The target was the DNA polymerase beta domain region of a bacterial protein. Its site consisted of helical surfaces and neighboring loops, including the start of the chain, and offered a hydrophobic patch bordered by charged side chains.

Target sequence: MAFKIKTIEDLKEFLKDYFKDKNVKIYLFGSRAYGNNSDFSDVDIAIDTEEDITECLTLLRYIIEESTLPYKVDFVDLKMAPHLKPIVYEKGQRWL

Starting design, a 63-residue minibinder: NEIEKLLDALDEEERDRFFKRIDEELKKNGYANGDEIERIAYKNFRRYLEIMIRFLKRREEEQ

A model of the two together, with the target as the first chain:
């Protein structure tokens, strides 16, 4: 059974619900946030949190991979990629 | 009850795919203890079913 997440806006709304009980900030970053994307560019999502989200990210990746979304979504825990923080904070689009 | 109905609708192949994928991903993230992996996988499966039920209910209300 596949989740019907068809658009990037659907993805945004799903993520707001998925993380509703966690203290996280979520940013769209990469080419789609900076205005240099193609129609089929990957969707790059940064998650900024002090919480350990390994378990919930594992499930989230499964849900999105099994969904009807026609884009590849890359989720990045900023704790594991701190070098991205400056550009995410400066040019990222805050979703949550 | 709603979780039981959803369990009846999921076939063995979908359940097996879920657990295999979660196990592989946890191992990629450095988990090595089998009991810990199994506990997390069952927790994720329960959460998956709860999310699916909530998602399906919202779509019924919108239609």

The binder faced the site mainly with its second and third helices. These covered the target's F3, Y18, L59, Y62 and I63 and set basic side chains against its acidic D17, E55, E65 and E66. All structures and outcomes described here were computed, reflecting the predicted quality of an interface with no experiment behind them. At each step, a script made one or more swaps in the best binder so far, called the template.

The first step was F18T, in the binder's second helix, where the phenylalanine ring lay against the target's L59 and Y62. The swap was computed to be strongly unfavorable. No reliable bound arrangement emerged, probably because a small, polar threonine could not cover the leucine and tyrosine as the ring had. The starting design remained the template.

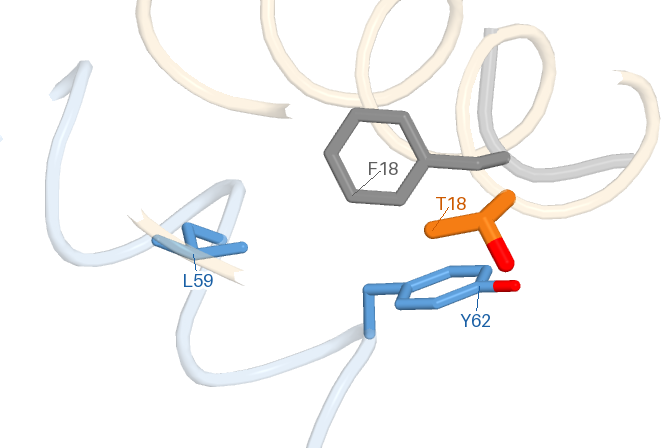
F18T overlaid on the earlier pose, with the old side chain in gray, the new one in orange and the target's L59 and Y62 in blue. In every panel, a dashed line is a polar contact in that particular model; the discussion ignores those that don't recur across predictions.

L56F enlarged a third-helix leucine that only grazed the target's M1. The variant ranked about level with the template and was not kept. The phenylalanine did settle against M1, but fuller contact from this peripheral position apparently added little.

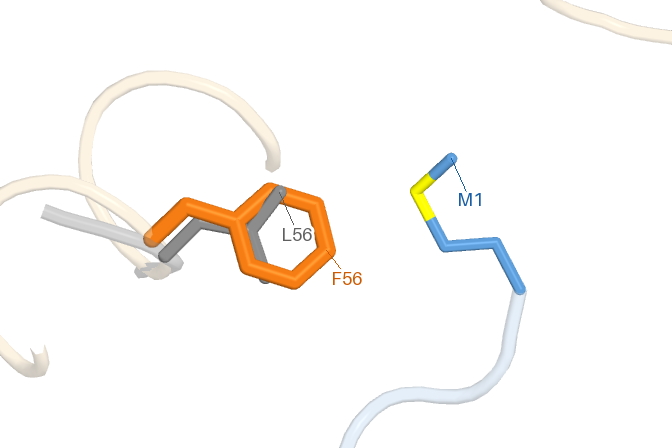
L56F beside the target's M1.

The next step combined R17D in the second helix with I51L, F55Y and R58M in the third. The binder's R17 and R58 had formed salt bridges with the target's E66 and D17, respectively. Its I51 and F55 had shared the target's F3 and F14, with the former also reaching Y18 and the latter K4. The combination ranked far lower and was discarded. It could not be placed on the target with confidence. Removing both bridges and putting a carboxylate near the target's E66 offered a plausible explanation, although no swap was tested alone.

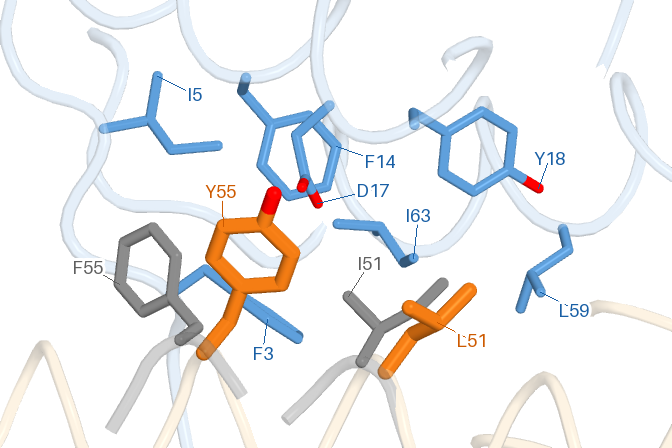
F55Y and I51L overlaid on the earlier pose, among target residues including F3, F14 and Y18.

R47L replaced a third-helix arginine that rested on the target's L59. This was computed to be highly unfavorable, and the arginine stayed. The variant had no well-defined pose, even though leucine would seem a natural partner for leucine. The arginine's reach or its charge near an acidic surface may have mattered, but its contact alone did not explain the loss.

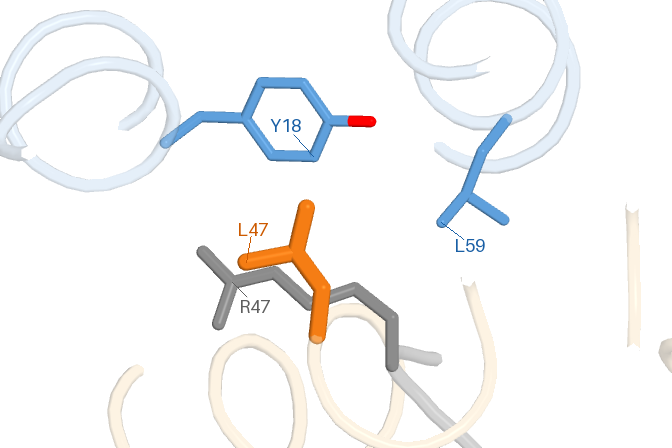
R47L with the target's Y18 and L59.

F18W returned to the binder's ring over the target's L59 and Y62, this time substituting a larger aromatic. The design ranked far below the template and was dropped, having yielded no dependable complex. Taken with the threonine result, this suggested a position sensitive to size and shape, where phenylalanine fitted and neither a small polar group nor a bulky indole could stand in.

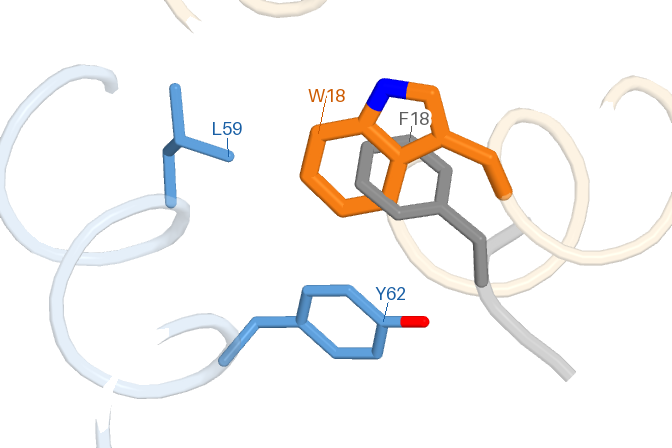
F18W with the target's L59 and Y62.

Another step joined E25S in the second helix, Y31N in the following loop, and R58I and R59Y in the third helix. The binder's E25 had touched the target's T58 and paired with its R61, while binder Y31 lay on target T54. Binder R58 had bridged to target D17, and binder R59 sat against the like-charged target K4. Together the swaps were computed to be very unfavorable, and none was retained. The binder's placement became uncertain. Any relief of repulsion near K4 was perhaps outweighed by the lost ion pairs and aromatic contact.

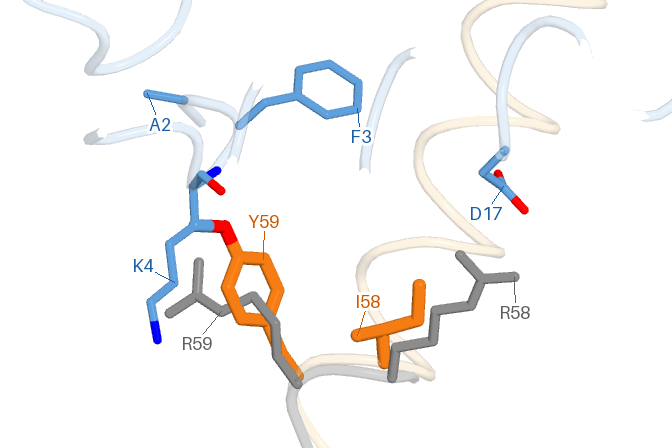
R59Y and R58I near the target's A2, F3, K4 and D17.

R17M and F18G in the second helix were then tried with M52L and R54Y in the third. On the target, the old residues had respectively paired with E66, covered L59 and Y62, touched M1 and F3, and paired with D17 close to K20. This variant ranked much lower and was set aside. No convincing pose was found. Glycine was a reasonable suspect, since it removed the ring altogether and tends to destabilize helices, but its share could not be separated from the rest.

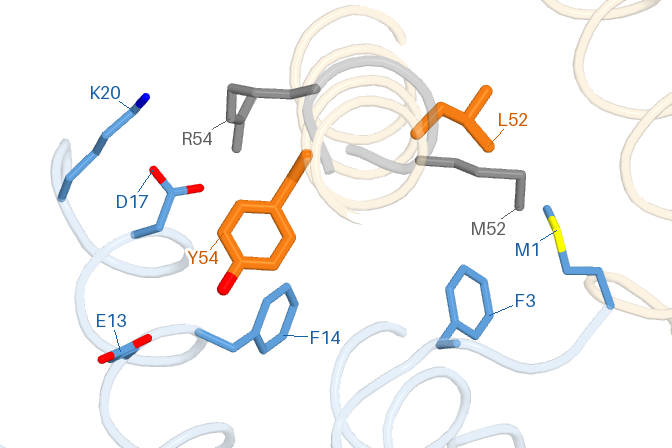
R54Y and M52L among target residues including M1, F3, D17 and K20.

R21Q altered a second-helix arginine that lay along the target's Y62 and formed salt bridges with its E65 and E66. The ranking fell far lower, so the template stood. The prediction no longer settled on a trustworthy complex. Glutamine, shorter and neutral, presumably could not both cover the tyrosine and complement the adjacent glutamates.

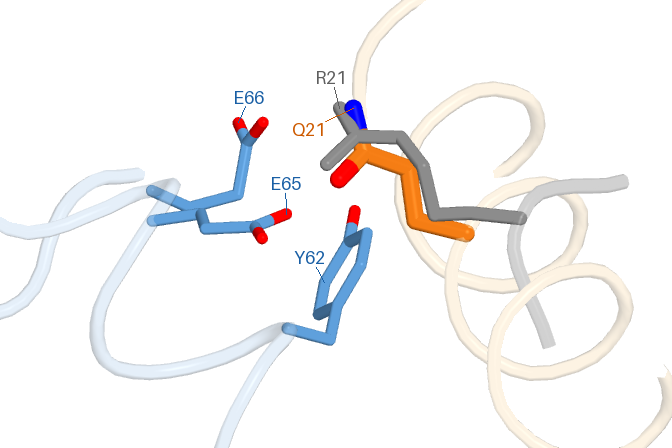
R21Q overlaid on the earlier pose, with the target's Y62, E65 and E66.

R15I, also in the second helix, changed an arginine that had no lasting contact with the target. The swap was computed to be favorable, and this design became the template. The isoleucine made no lasting contact either, so the interface did not explain the gain. An effect on the binder's own packing or charge balance was possible.

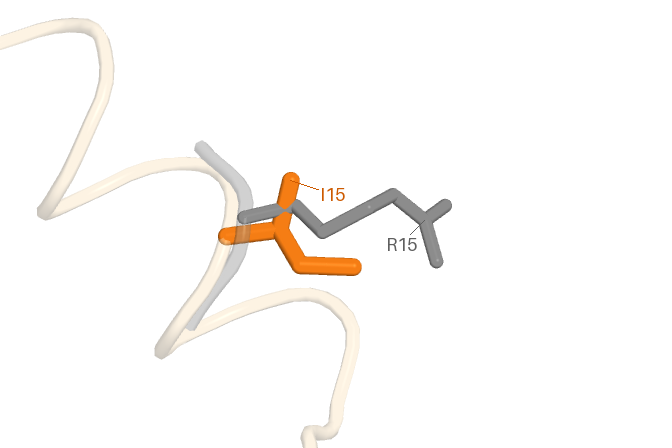
R15I, with no target residue near enough to be drawn.

R21I, L26T and N29Q in the second helix came next, together with N44A in the third. In this template, binder R21 met the target's Y62 and E65, and binder L26 and N29 leaned on its T58 and T54, respectively. Binder N44 hydrogen-bonded to the backbone of target E55 and touched target L59. The set ranked far lower and was abandoned. It gave no credible bound structure, possibly because a salt bridge, a hydrogen bond and some nonpolar surface were all removed at once.

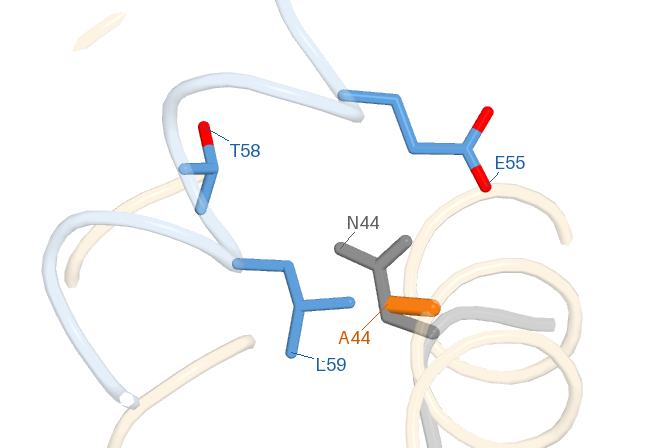
N44A with the target's E55, T58 and L59.

D8A removed a carboxylate from the first helix, at a position that did not consistently touch the target. Its computed effect was roughly neutral, and the aspartate was retained. Alanine likewise stayed clear of the interface, which probably accounted for the indifference.

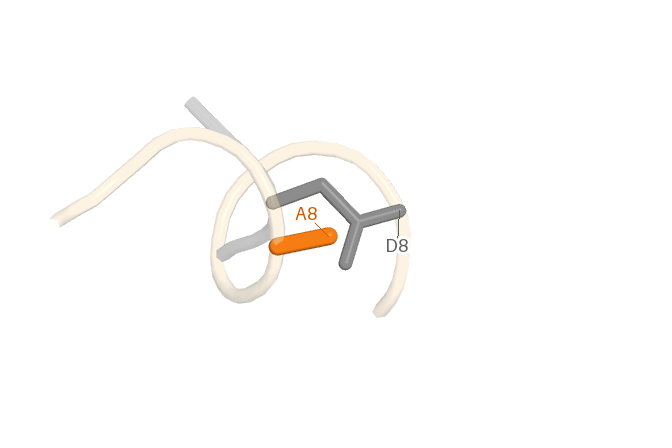
D8A, with no target residue within drawing distance.

The following step spanned all three helices with L6M, I22T, I51L and F55H. In the template, binder L6 had no persistent partner and binder I22 rested on target T58. Binder I51 touched the target's F3, F14 and Y18, and binder F55 its F3, K4, I5 and F14. The variant ranked far higher, and all four swaps passed into the template.

The new M6 lay against the target's M1, whereas T22 only brushed the target's T58. Binder L51 kept target F3 and Y18, and binder H55 kept target F3 and K4 while adding a hydrogen bond to the K4 backbone. Elsewhere, binder R21 closed on target E66 and regained that salt bridge. Histidine may have suited the target's loop by offering both a flat ring and a polar nitrogen, but no single swap could be credited. Indeed, I51L had also belonged to a combination that ranked far lower.

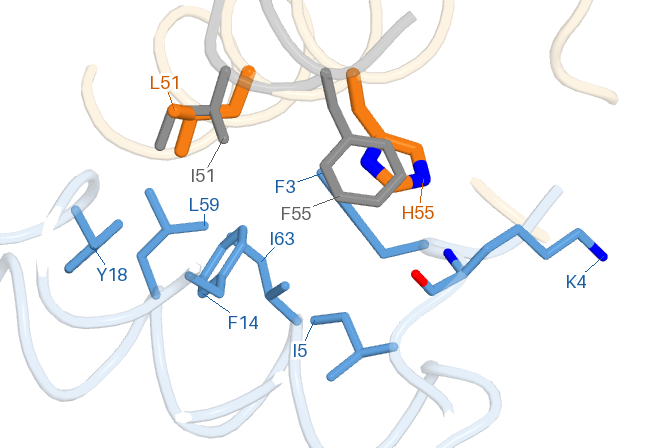
I51L and F55H among target residues including F3, K4, F14 and Y18.

R54A shortened a third-helix arginine that paired with the target's D17 while lying near its positively charged K20. The ranking was essentially unchanged, and the swap was not adopted. Alanine had no stable contact with the target. An attraction and a repulsion may have vanished together, with the binder's R58 still available to pair with target D17.

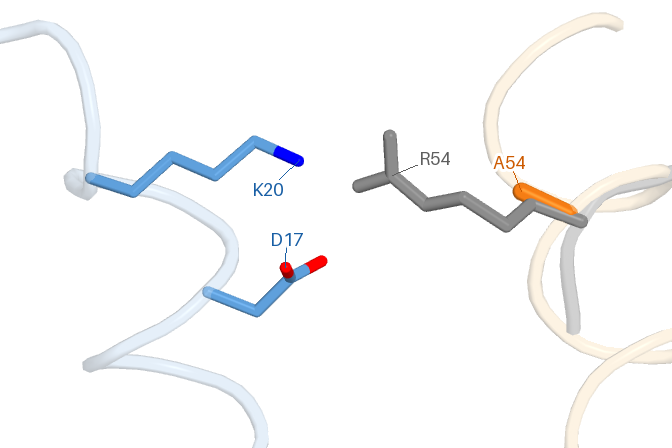
R54A with the target's D17 and K20.

E14L replaced the second-helix glutamate that hydrogen-bonded to the backbone of the target's M1. It was computed to be sharply unfavorable and went no further. The binder adopted a different pose, with the leucine against the target's F40, outside the original site. A hydrocarbon side chain cannot accept a hydrogen bond, and the shift suggested that this bond had helped to fix the binder's orientation.

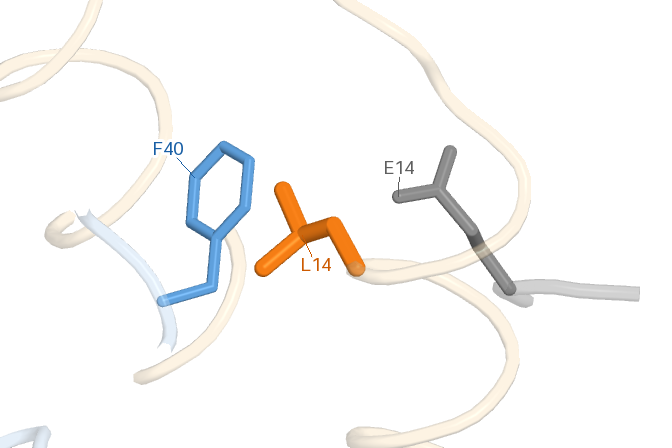
E14L beside the target's F40, with the old binder overlaid on the new pose.

N44W put tryptophan in place of the third-helix asparagine that bonded to the target's E55 backbone and touched its L59. The result ranked much lower, leaving the template as it was. Tryptophan lay against the target's E55 and T58 without the hydrogen bond. Binder F18 gained a backbone hydrogen bond with target Y62, and binder R59 a salt bridge with target D10. However, the binder's R17 and R21 no longer nestled against target E66, and R21 lost its salt bridge there. The bulky ring seemed to have nudged the whole interface out of register.

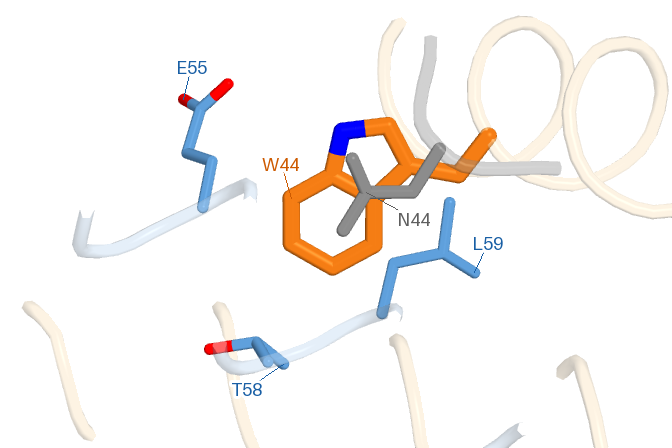
N44W with the target's E55, T58 and L59.

Y48I changed the third-helix tyrosine that spanned the target's F3, L59, Y62 and I63. This swap was computed to be unfavorable, and tyrosine was kept. Isoleucine reached the same residues as well as the target's M1, and binder R39 gained a salt bridge with target E55. Yet binder M6 left target M1, and binder R17 lost its close fit against target E66. A shorter, branched side chain probably filled the patch less well, despite having more neighbors.

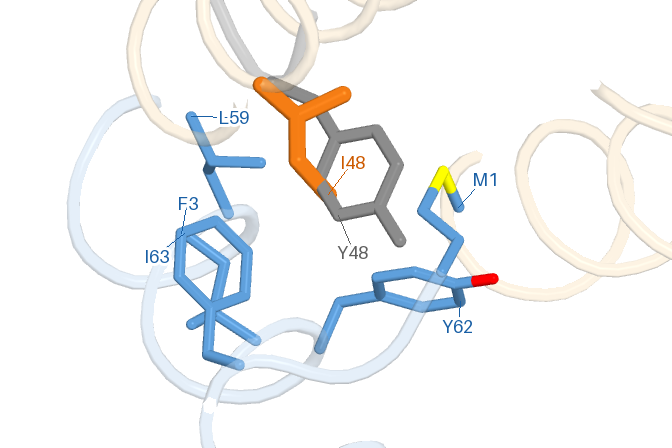
Y48I with the target's M1, F3, L59, Y62 and I63.

L10F enlarged a leucine in the loop between the first two helices, where it made only glancing contact with the target's M1. The design ranked higher and took over as the template. The phenylalanine sat against the methionine, whose flexible, sulfur-containing side chain generally suits aromatic rings. Since the same swap at binder position 56 had made little difference, the benefit likely depended on where the ring was placed.

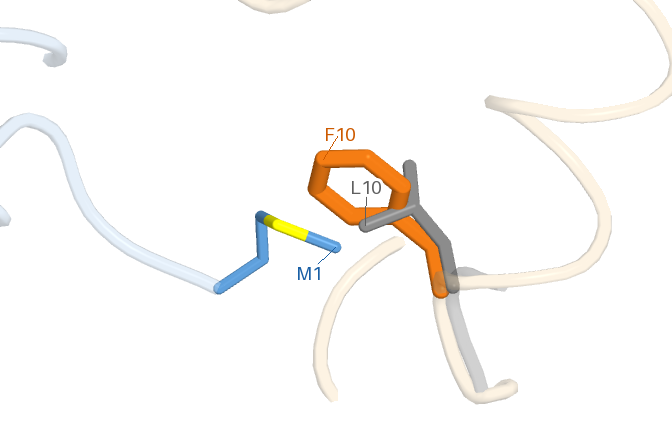
L10F beside the target's M1.

N29P altered an asparagine near the end of the second helix that rested on the target's T54. The computation found it strongly unfavorable, and it was not carried forward. Proline made no sustained target contact, and the binder's R17 and R21 both lost their snug fit against target E66. Lacking a backbone NH, proline may have distorted the helix that carried these arginines.

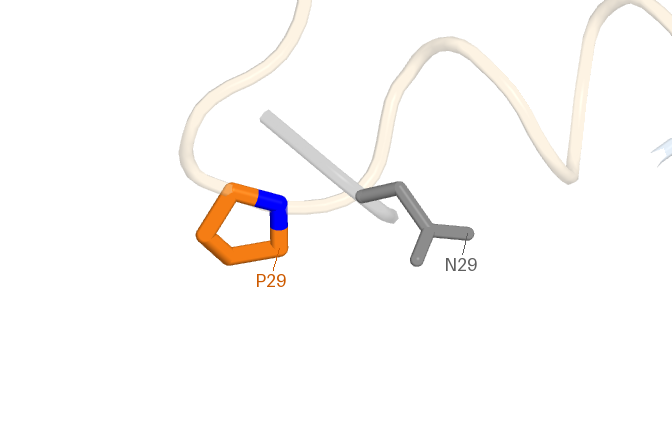
N29P with the old binder overlaid on the new pose and no target residue close enough to show.

The best design overall carried L6M, L10F, R15I, I22T, I51L and F55H. It ranked far higher than the starting design, and its interface was predicted with confidence.

Final sequence: NEIEKMLDAFDEEEIDRFFKRTDEELKKNGYANGDEIERIAYKNFRRYLELMIRHLKRREEEQ

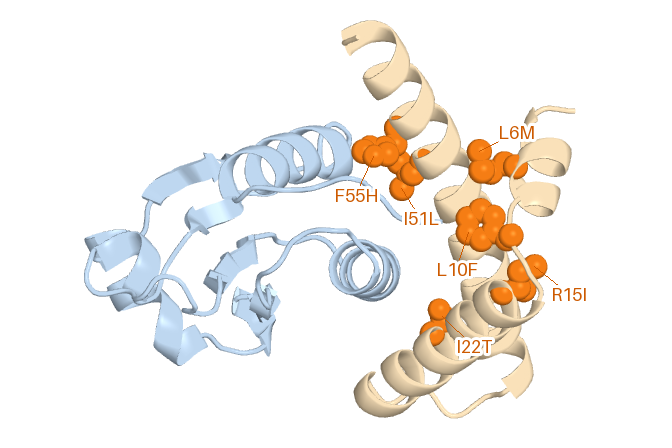
The whole final complex, with the target in pale blue, the binder in pale orange and the side chains that differ from the start as orange spheres.

Against this target, the predictions favored a closely fitted aromatic center, with phenylalanine at binder position 18 over the target's L59 and Y62, and tyrosine at 48 extending to its F3 and I63. Around that center they favored arginine at binder positions 21 and 47, the former joining binder R17 at the acidic edge formed by target E65 and E66. They also preferred polar side chains able to bond to the target's backbone, namely glutamate at binder position 14 and asparagine at 44. The target's opening loop was best served by a ring at binder position 10 and, as part of a combined change, by leucine at 51 and histidine at 55. The best design also kept salt bridges from binder E25, K43 and R58 to target R61, E55 and D17, though none was tested alone, while the bridge from binder R54 appeared dispensable. The changes to avoid in the binder, by these predictions, were resizing the central rings, making R21 or R47 neutral, trading the backbone hydrogen bonds for hydrophobic bulk, and putting proline at the end of the second helix.